Reshaping a minibinder against an archaeal OB domain protein

A phenylalanine sits near the end of the target's C-terminal helix, offering a broad aromatic ring to an approaching binder. Leucines, tyrosines and lysines line the same helix, and nearby strands and an N-terminal loop complete the site. The target is an OB domain-containing protein from Candidatus Lokiarchaeota, and the sequence here may be just one domain of it.

Target sequence: MSNHYAKQRIVKEITNDDERIQVTGYIKNRIDNENIMLDDKTGEVKVKLIKIDDFNFKENDLINVIGDLELQSNGEKVINADIIQDMNKLNFEYYQKLYKLKKEFDK

Starting minibinder, 89 residues: SRKRKLRIAMEMIKLFKKIVGISNKDQEEAFKWLEKFSEKDPEKGFKVAVAIKEALIVGEVDRLAEVYEELTPEEKEGYAMAIFVLKNN

The two are predicted to dock like this:
Amino acid sequence: MSNHYAKQRIVKEITNDDERIQVTGYIKNRIDNENIMLDDKTGEVKVKLIKIDDFNFKENDLINVIGDLELQSNGEKVINADIIQDMNKLNFEYYQKLYKLKKEFDK
Amino acid sequence: SRKRKLRIAMEMIKLFKKIVGISNKDQEEAFKWLEKFSEKDPEKGFKVAVAIKEALIVGEVDRLAEVYEELTPEEKEGYAMAIFVLKNN
């Protein structure tokens, strides 16, 4: 793998050349047994759960998703998750501000 | 500029403190070390703080090892203590 750790992203900044990414957001809805829609307040992204054992989260839970970006044949970006973390105790507003500060530091 | 990078590093440490929540003196000392280090070297200080944040919040430890190799022996001592304190609280 050319990148051993996930790059932190907000949904609106995910690009086609991203490989392994980390996105934190709220579960908007369960699409089916294998898929959820995640909303981080900058956009929505579909997340595949096929590698996840015992997914016990529900709508409006705040979660961290780590996985590989897949580009579907129709151009849709989907995250093939292999790690899901409970982030309900996280102050999401402060966490998103940290993301902005990281970007400012780099440029 | 160095001053801009210092300001951003210090703001990041402030937000990091708010997310973690300081509940004991050891945590206070760890964050003071991060602040002092960032005052001396904003570039390294930022890298150190980001690496520790990623390990604590998302469990990503690979960046800890990468940063460790960039530090002087004295800096490694403070870094290891900060990691120990913050990971165990």

Nothing here is measured in a lab: all structures and effects on binding are computational predictions.

In the starting model, the binder's first helix lies along the target's Tyr94, Lys97, Leu98, Leu101, Glu104 and that phenylalanine, Phe105. Its third helix runs from the target's Phe105 and Lys102 toward Tyr95 and Gln85, and the residues just beyond reach the target's Tyr5. In each trial, a script makes substitutions in the best design so far, called the reference, and the variant is compared with it.

What does E11M/K18P do in the binder's first helix? The variant comes out far behind in the prediction. In the reference, Glu11 rests against the target's Leu101 and Lys18 against its Tyr94, but the variant has no reliable placement on the target. Proline lacks the backbone NH that a helix needs, which makes it a suspect, though the methionine may also contribute.

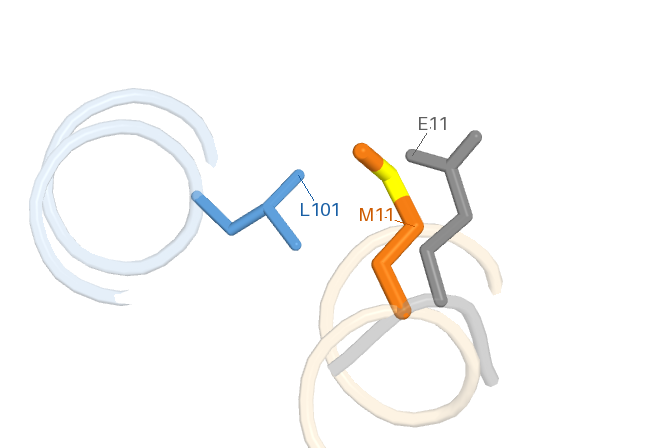
E11M beside the target's Leu101, with the variant laid onto the earlier design's pose, the old side chain in gray, the new in orange and target residues in blue. Only one of the repeated predictions is pictured each time, with dashes for its possible hydrogen bonds; the discussion ignores those that don't recur across predictions.

How does K18I/F46W fare? It ranks far lower, and its binding arrangement is uncertain. Isoleucine puts a short, branched side chain where lysine lay against the target's Tyr94. In the third helix, tryptophan enlarges a ring that touched the target's Lys102 and Phe105. Crowding there is plausible, but the two effects cannot be separated.

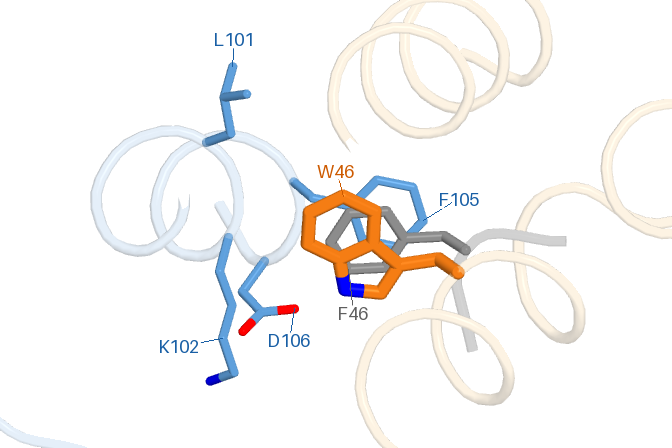
F46W with the target's Leu101, Lys102, Phe105 and Asp106.

What about K5L/K18M? This pair is predicted to bind much worse. The two first-helix lysines lean on aromatic rings of the target, Lys5 on Phe105 and Lys18 on Tyr94. Leucine and methionine keep a greasy chain but drop the positive charge, which can interact favorably with a ring. That loss may matter, though no dependable model of the complex emerges to show it.

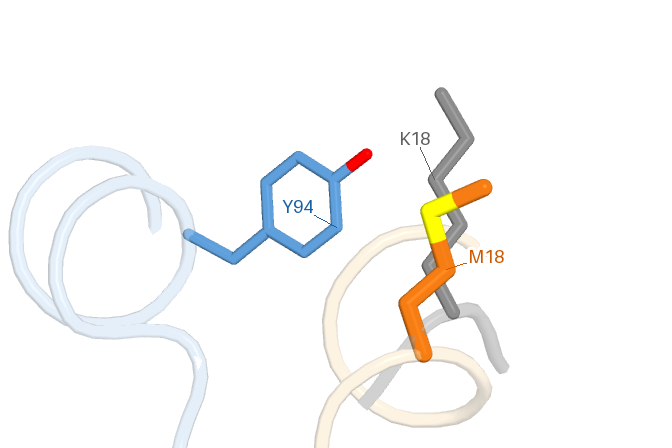
K18M next to the target's Tyr94.

What happens with I8N alone? It is predicted to diminish binding sharply, and the binder no longer docks convincingly. The binder's Ile8 nestles among the target's Leu101, Glu104 and Phe105. Asparagine brings an amide that needs hydrogen-bond partners into this largely nonpolar spot, so the likely cost is lost hydrophobic packing together with an unsatisfied polar group.

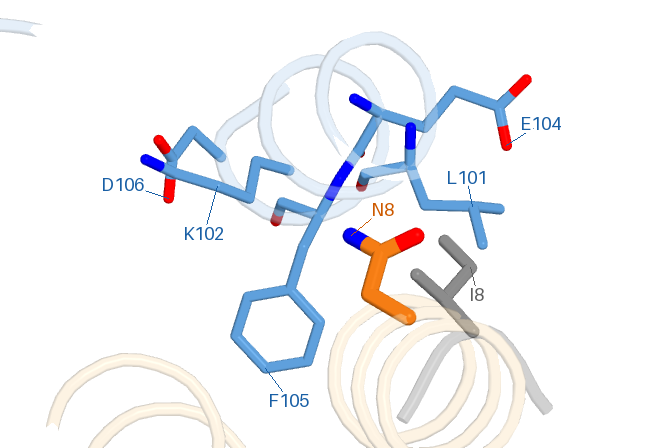
I8N among the target's Leu101, Lys102, Glu104 and Phe105, with the variant laid onto the earlier design's pose.

Where does R4I/K18F land? It falls far behind the reference in the prediction. The binder's Arg4 hydrogen-bonds to the backbone of the target's Glu104 and Lys107, something an isoleucine side chain cannot do. Phenylalanine at 18 could in principle stack on the target's Tyr94, but the variant's position is too uncertain to show this or to assign blame.

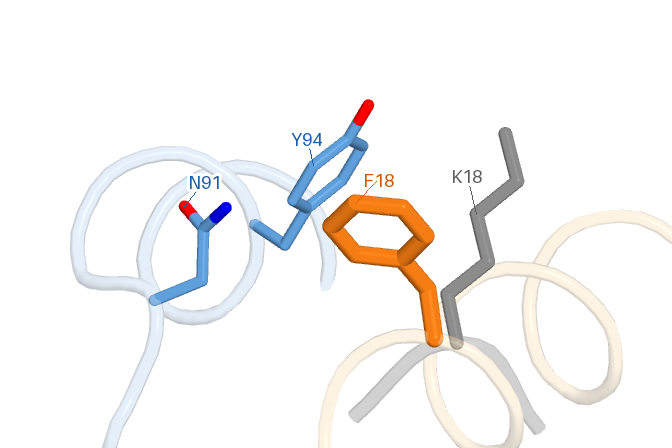
K18F near the target's Asn91 and Tyr94.

And K18M/P42G? The variant ranks much lower, with no trustworthy docked structure. Methionine again removes the charge beside the target's Tyr94. The binder's Pro42, early in the third helix, only grazes the target's Phe105, so any harm from glycine might come from loosening the backbone more than from losing a contact.

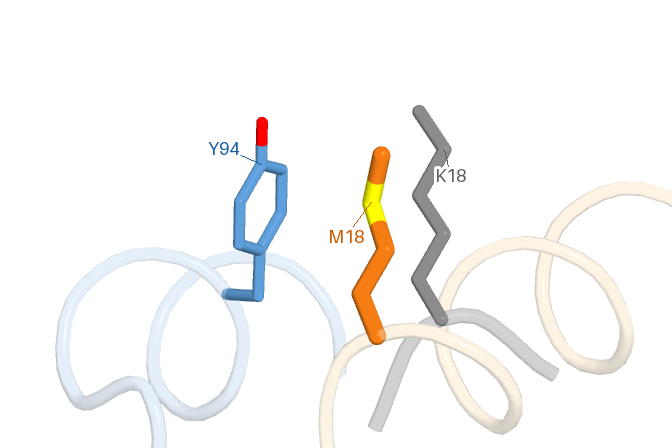
K18M alongside the target's Tyr94.

What is the effect of I57M in the third helix? Predicted binding is far worse. The binder's Ile57 sits against the target's Tyr95, and with methionine the complex cannot be modelled with confidence. Both residues are hydrophobic, which suggests that shape matters here: a long, flexible chain may not stand in for a compact, branched one.

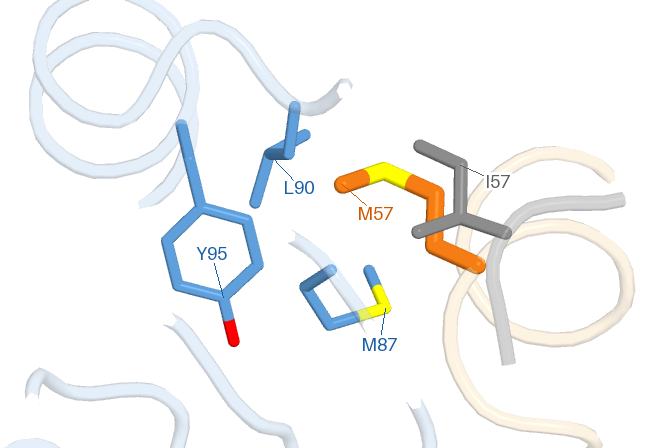
I57M with the target's Met87, Leu90 and Tyr95.

How does E54D/V58I, in the same helix, compare? It comes out ahead in the prediction and becomes the reference. The binder's Glu54 formed a salt bridge with the target's Lys102, whereas the shorter Asp54 has no stable partner. Ile58 keeps the hydrogen bond that valine's backbone made to the target's Gln85 and adds packing against Met87. The extra carbon filling space is an attractive explanation, but this trial does not isolate it.

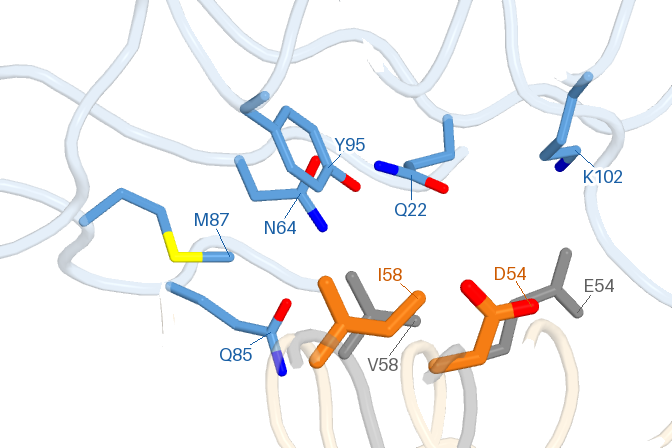
V58I and E54D with the target's Gln22, Gln85, Met87, Tyr95 and Lys102.

What does P42H do to this reference? It ranks far lower, and the binder's placement becomes unreliable. Proline's faint touch on the target's Phe105 hardly explains so large a drop. Proline often suits the start of a helix, so histidine may be disturbing the binder's own shape.

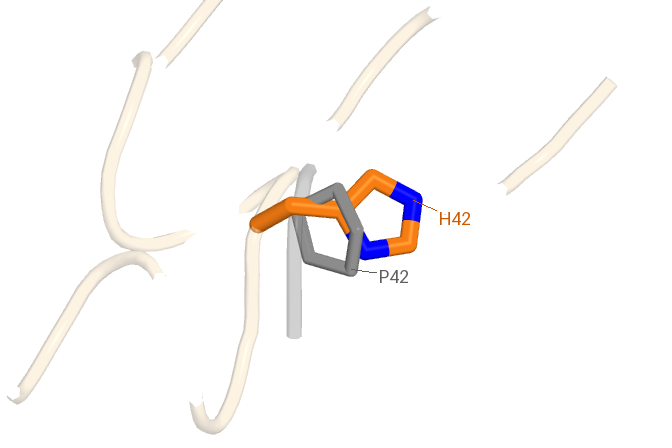
P42H, with no target residue close enough to be drawn.

How about P42V/D62N? The pair is predicted to diminish binding greatly, leaving no credible arrangement on the target. Valine again removes the proline's backbone constraint. The binder's Asp62, in the loop after the third helix, lies against the target's Tyr5 and hydrogen-bonds to it through its own backbone. Asparagine has a similar shape without the charge, and its share of the loss is unknown.

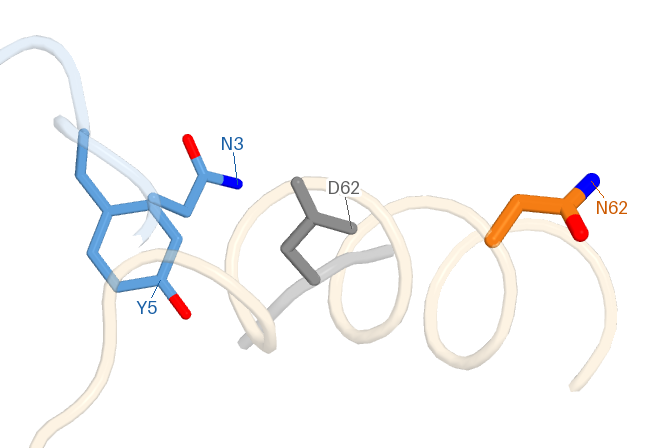
D62N near the target's Asn3 and Tyr5, with the variant laid onto the earlier design's pose.

What does K18L do by itself? It lands far behind in the prediction, without a well-defined complex. Here the change at 18 is isolated, so simple hydrophobicity does not appear to replace lysine against the target's Tyr94. Lysine may suit the spot because its long chain can lie along the ring while its charged tip stays in water.

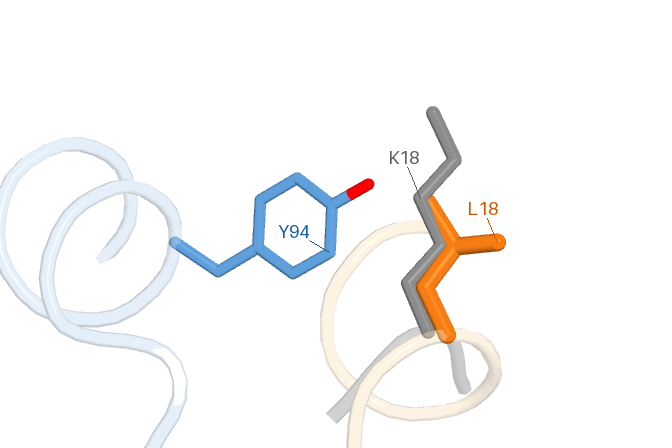
K18L beside the target's Tyr94.

Where do two valines, E11V/I57V, leave the design? It is predicted to bind far worse, and how it would dock is unclear. Valine shortens the reach of position 11 toward the target's Leu101 and of position 57 toward its Tyr95. It is also a relatively poor helix former, so thinner packing or less stable helices could be responsible.

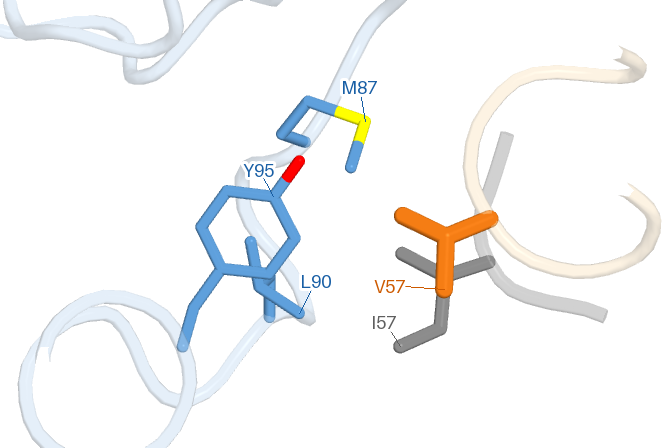
I57V with the target's Met87, Leu90 and Tyr95.

What comes of F46G/E60D? The pair is predicted to boost binding and is carried forward into the reference. The binder's Phe46 pressed on the target's Lys102 and Phe105, while glycine only brushes Phe105. In the loop, Glu60 had just a marginal contact with the target's Tyr5 by now, and Asp60 has none that persists.

The gains appear elsewhere. The binder's Lys5 now hydrogen-bonds to the backbone of the target's Phe105, and its Met12 reaches the target's Leu101 and Lys102, although its Glu43 loses touch with Phe105. Removing the bulky ring may let the first helix settle closer, but a contribution from E60D cannot be excluded.

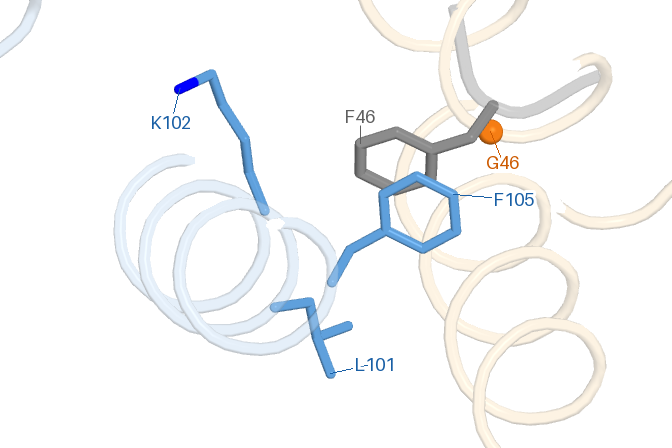
F46G with the target's Leu101, Lys102 and Phe105.

How does R7M/I58M perform? It ranks far below the reference. Neither arginine nor methionine at binder position 7 holds a lasting contact with the target. Ile58 at this stage lies against the target's Gln22 and hydrogen-bonds through its backbone to Gln85; Met58 keeps the packing but loses the bond. A new salt bridge from the binder's Arg4 to the target's Glu104 does not rescue the pair.

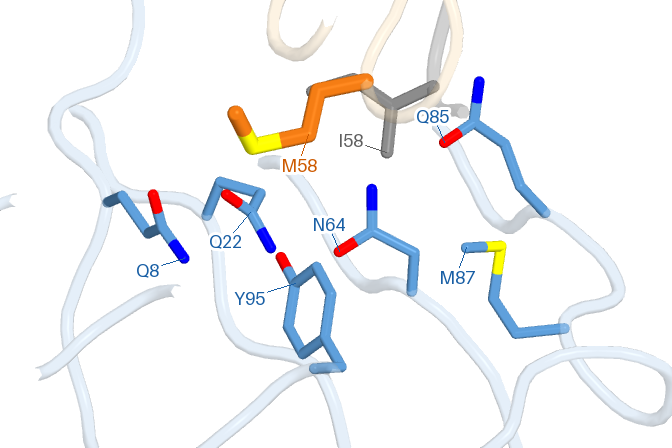
I58M amid the target's Gln8, Gln22, Asn64, Gln85, Met87 and Tyr95.

What follows from K5I/A9L in the first helix? The prediction puts it far behind. Ile5 still touches the target's Phe105, and Leu9 packs on that ring where alanine only skimmed it. However, Lys5's hydrogen bond to the Phe105 backbone is gone, as is the one from the binder's Arg4 to the backbone of the target's Glu104. The added hydrophobic contact seems a poor trade for these bonds at the end of the target's helix.

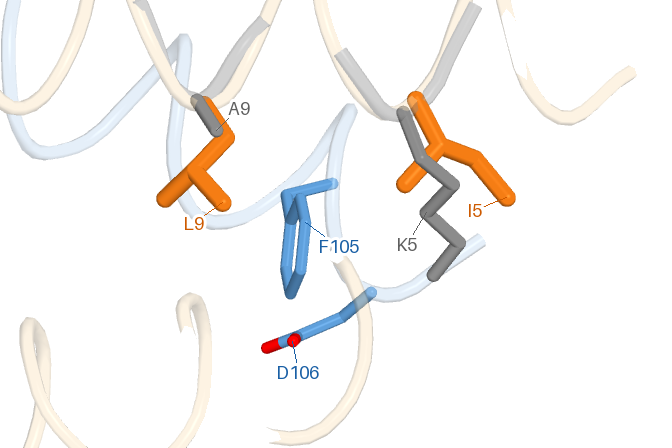
K5I and A9L next to the target's Phe105 and Asp106.

And what of K18R/I58V? Predicted binding is much worse. Arg18 keeps both the positive charge and the contact with the target's Tyr94. Val58 touches the target's Tyr95 but gives up isoleucine's contacts with Gln22 and Gln85, and the binder's Arg63 leaves the target's Tyr5. The visible losses point toward position 58, without clearing the arginine at 18.

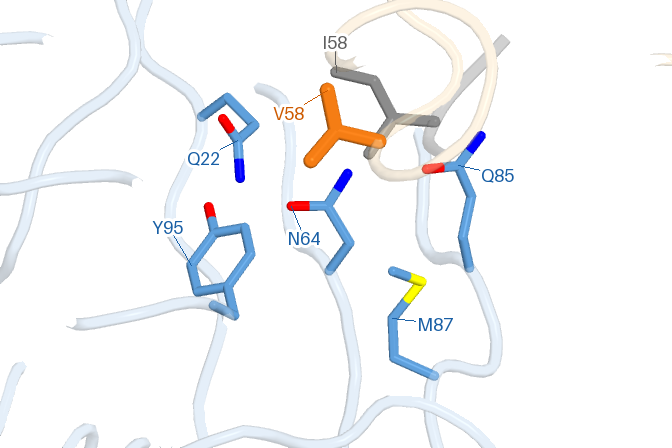
I58V with the target's Gln22, Asn64, Gln85, Met87 and Tyr95.

What does the isomer swap I58L do? It ranks lower, though by less than the two paired changes at this position just tested. Leucine keeps the packing on the target's Gln22 and adds Tyr95, but the backbone bond to Gln85 disappears, along with the contact between the binder's Arg63 and the target's Tyr5. Since leucine and isoleucine are the same size, the position of the branch probably matters.

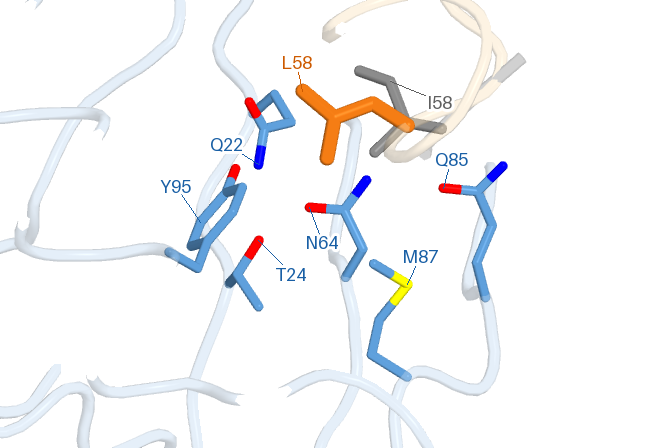
I58L with the target's Gln22, Thr24, Gln85, Met87 and Tyr95.

How does K53S, in the third helix, turn out? It is predicted to bind better and becomes the reference. Lys53 hydrogen-bonded to the target's Gln8 and lay against Leu98, while serine makes only glancing contact with Leu98 and Lys102. The binder's Asp54 now forms a salt bridge with the target's Lys102, and its Ile58 gains the target's Tyr95. Removing a long, positive side chain near Lys102 may make room for that pairing.

This variant also loses the Ile58 bond to the target's Gln85 and the Arg63 contact with the target's Tyr5. Those losses alone therefore cannot explain why the other residues at 58 ranked lower.

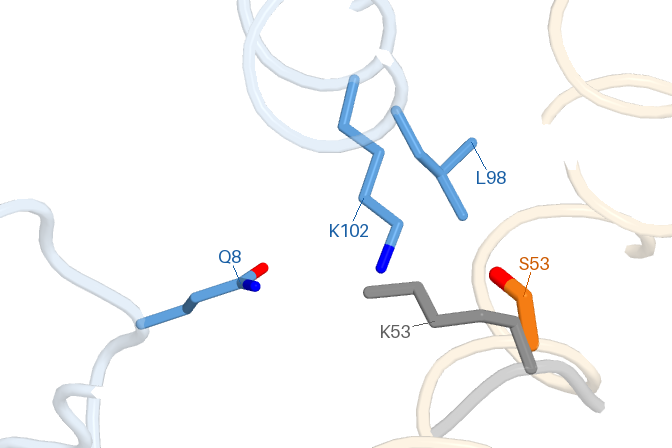
K53S with the target's Gln8, Leu98 and Lys102.

The best design overall carries F46G/K53S/E54D/V58I/E60D. It ranks far higher than the start, and its interface is predicted with confidence.

Final sequence: SRKRKLRIAMEMIKLFKKIVGISNKDQEEAFKWLEKFSEKDPEKGGKVAVAISDALIIGDVDRLAEVYEELTPEEKEGYAMAIFVLKNN

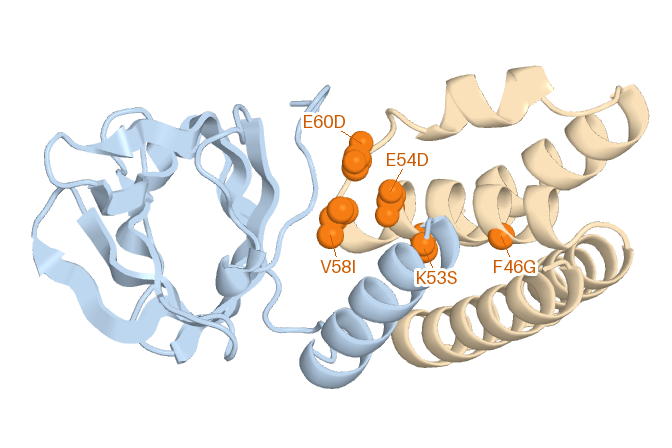
The whole final complex, with the target in pale blue, the binder in pale orange and the side chains that differ from the start as orange spheres.

The predictions favor a binder that covers the target's C-terminal helix with hydrophobic side chains. The binder's Ile8, Met12, Leu15 and Ile19 span the stretch from the target's Phe105 through Leu101 and Leu98 to Tyr94, though only Ile8 is tested directly. Long, charged side chains border this strip. The binder's Arg4 and Lys5 hydrogen-bond to the backbone at the end of the target's helix, its Arg7 pairs with the target's Glu104, and its Glu11 and Lys18 rest on the target's Leu101 and Tyr94.

On the binder's third helix, the predictions favor isoleucine at 57 against the target's Tyr95 and at 58 against its Gln8, Gln22 and Tyr95. They also favor a small residue at 53 and, with less certain credit, at 46. In the final model, the target's Lys102 is met by the binder's Val50 and an acidic Asp54, while the binder's Asp62 hydrogen-bonds to the backbone of the target's Tyr5.

The clearest things to avoid, going by single substitutions, are a polar residue at binder position 8, leucine at 18 or 58, methionine at 57 and histidine at 42. Every variant that replaces Lys18 or Pro42 ranks far lower, as does every one that trades Arg4 or Lys5 for a hydrophobic residue, although most of these carry a second change. In these predictions, a close-fitting hydrophobic center with charged edges does better than extra hydrophobic bulk.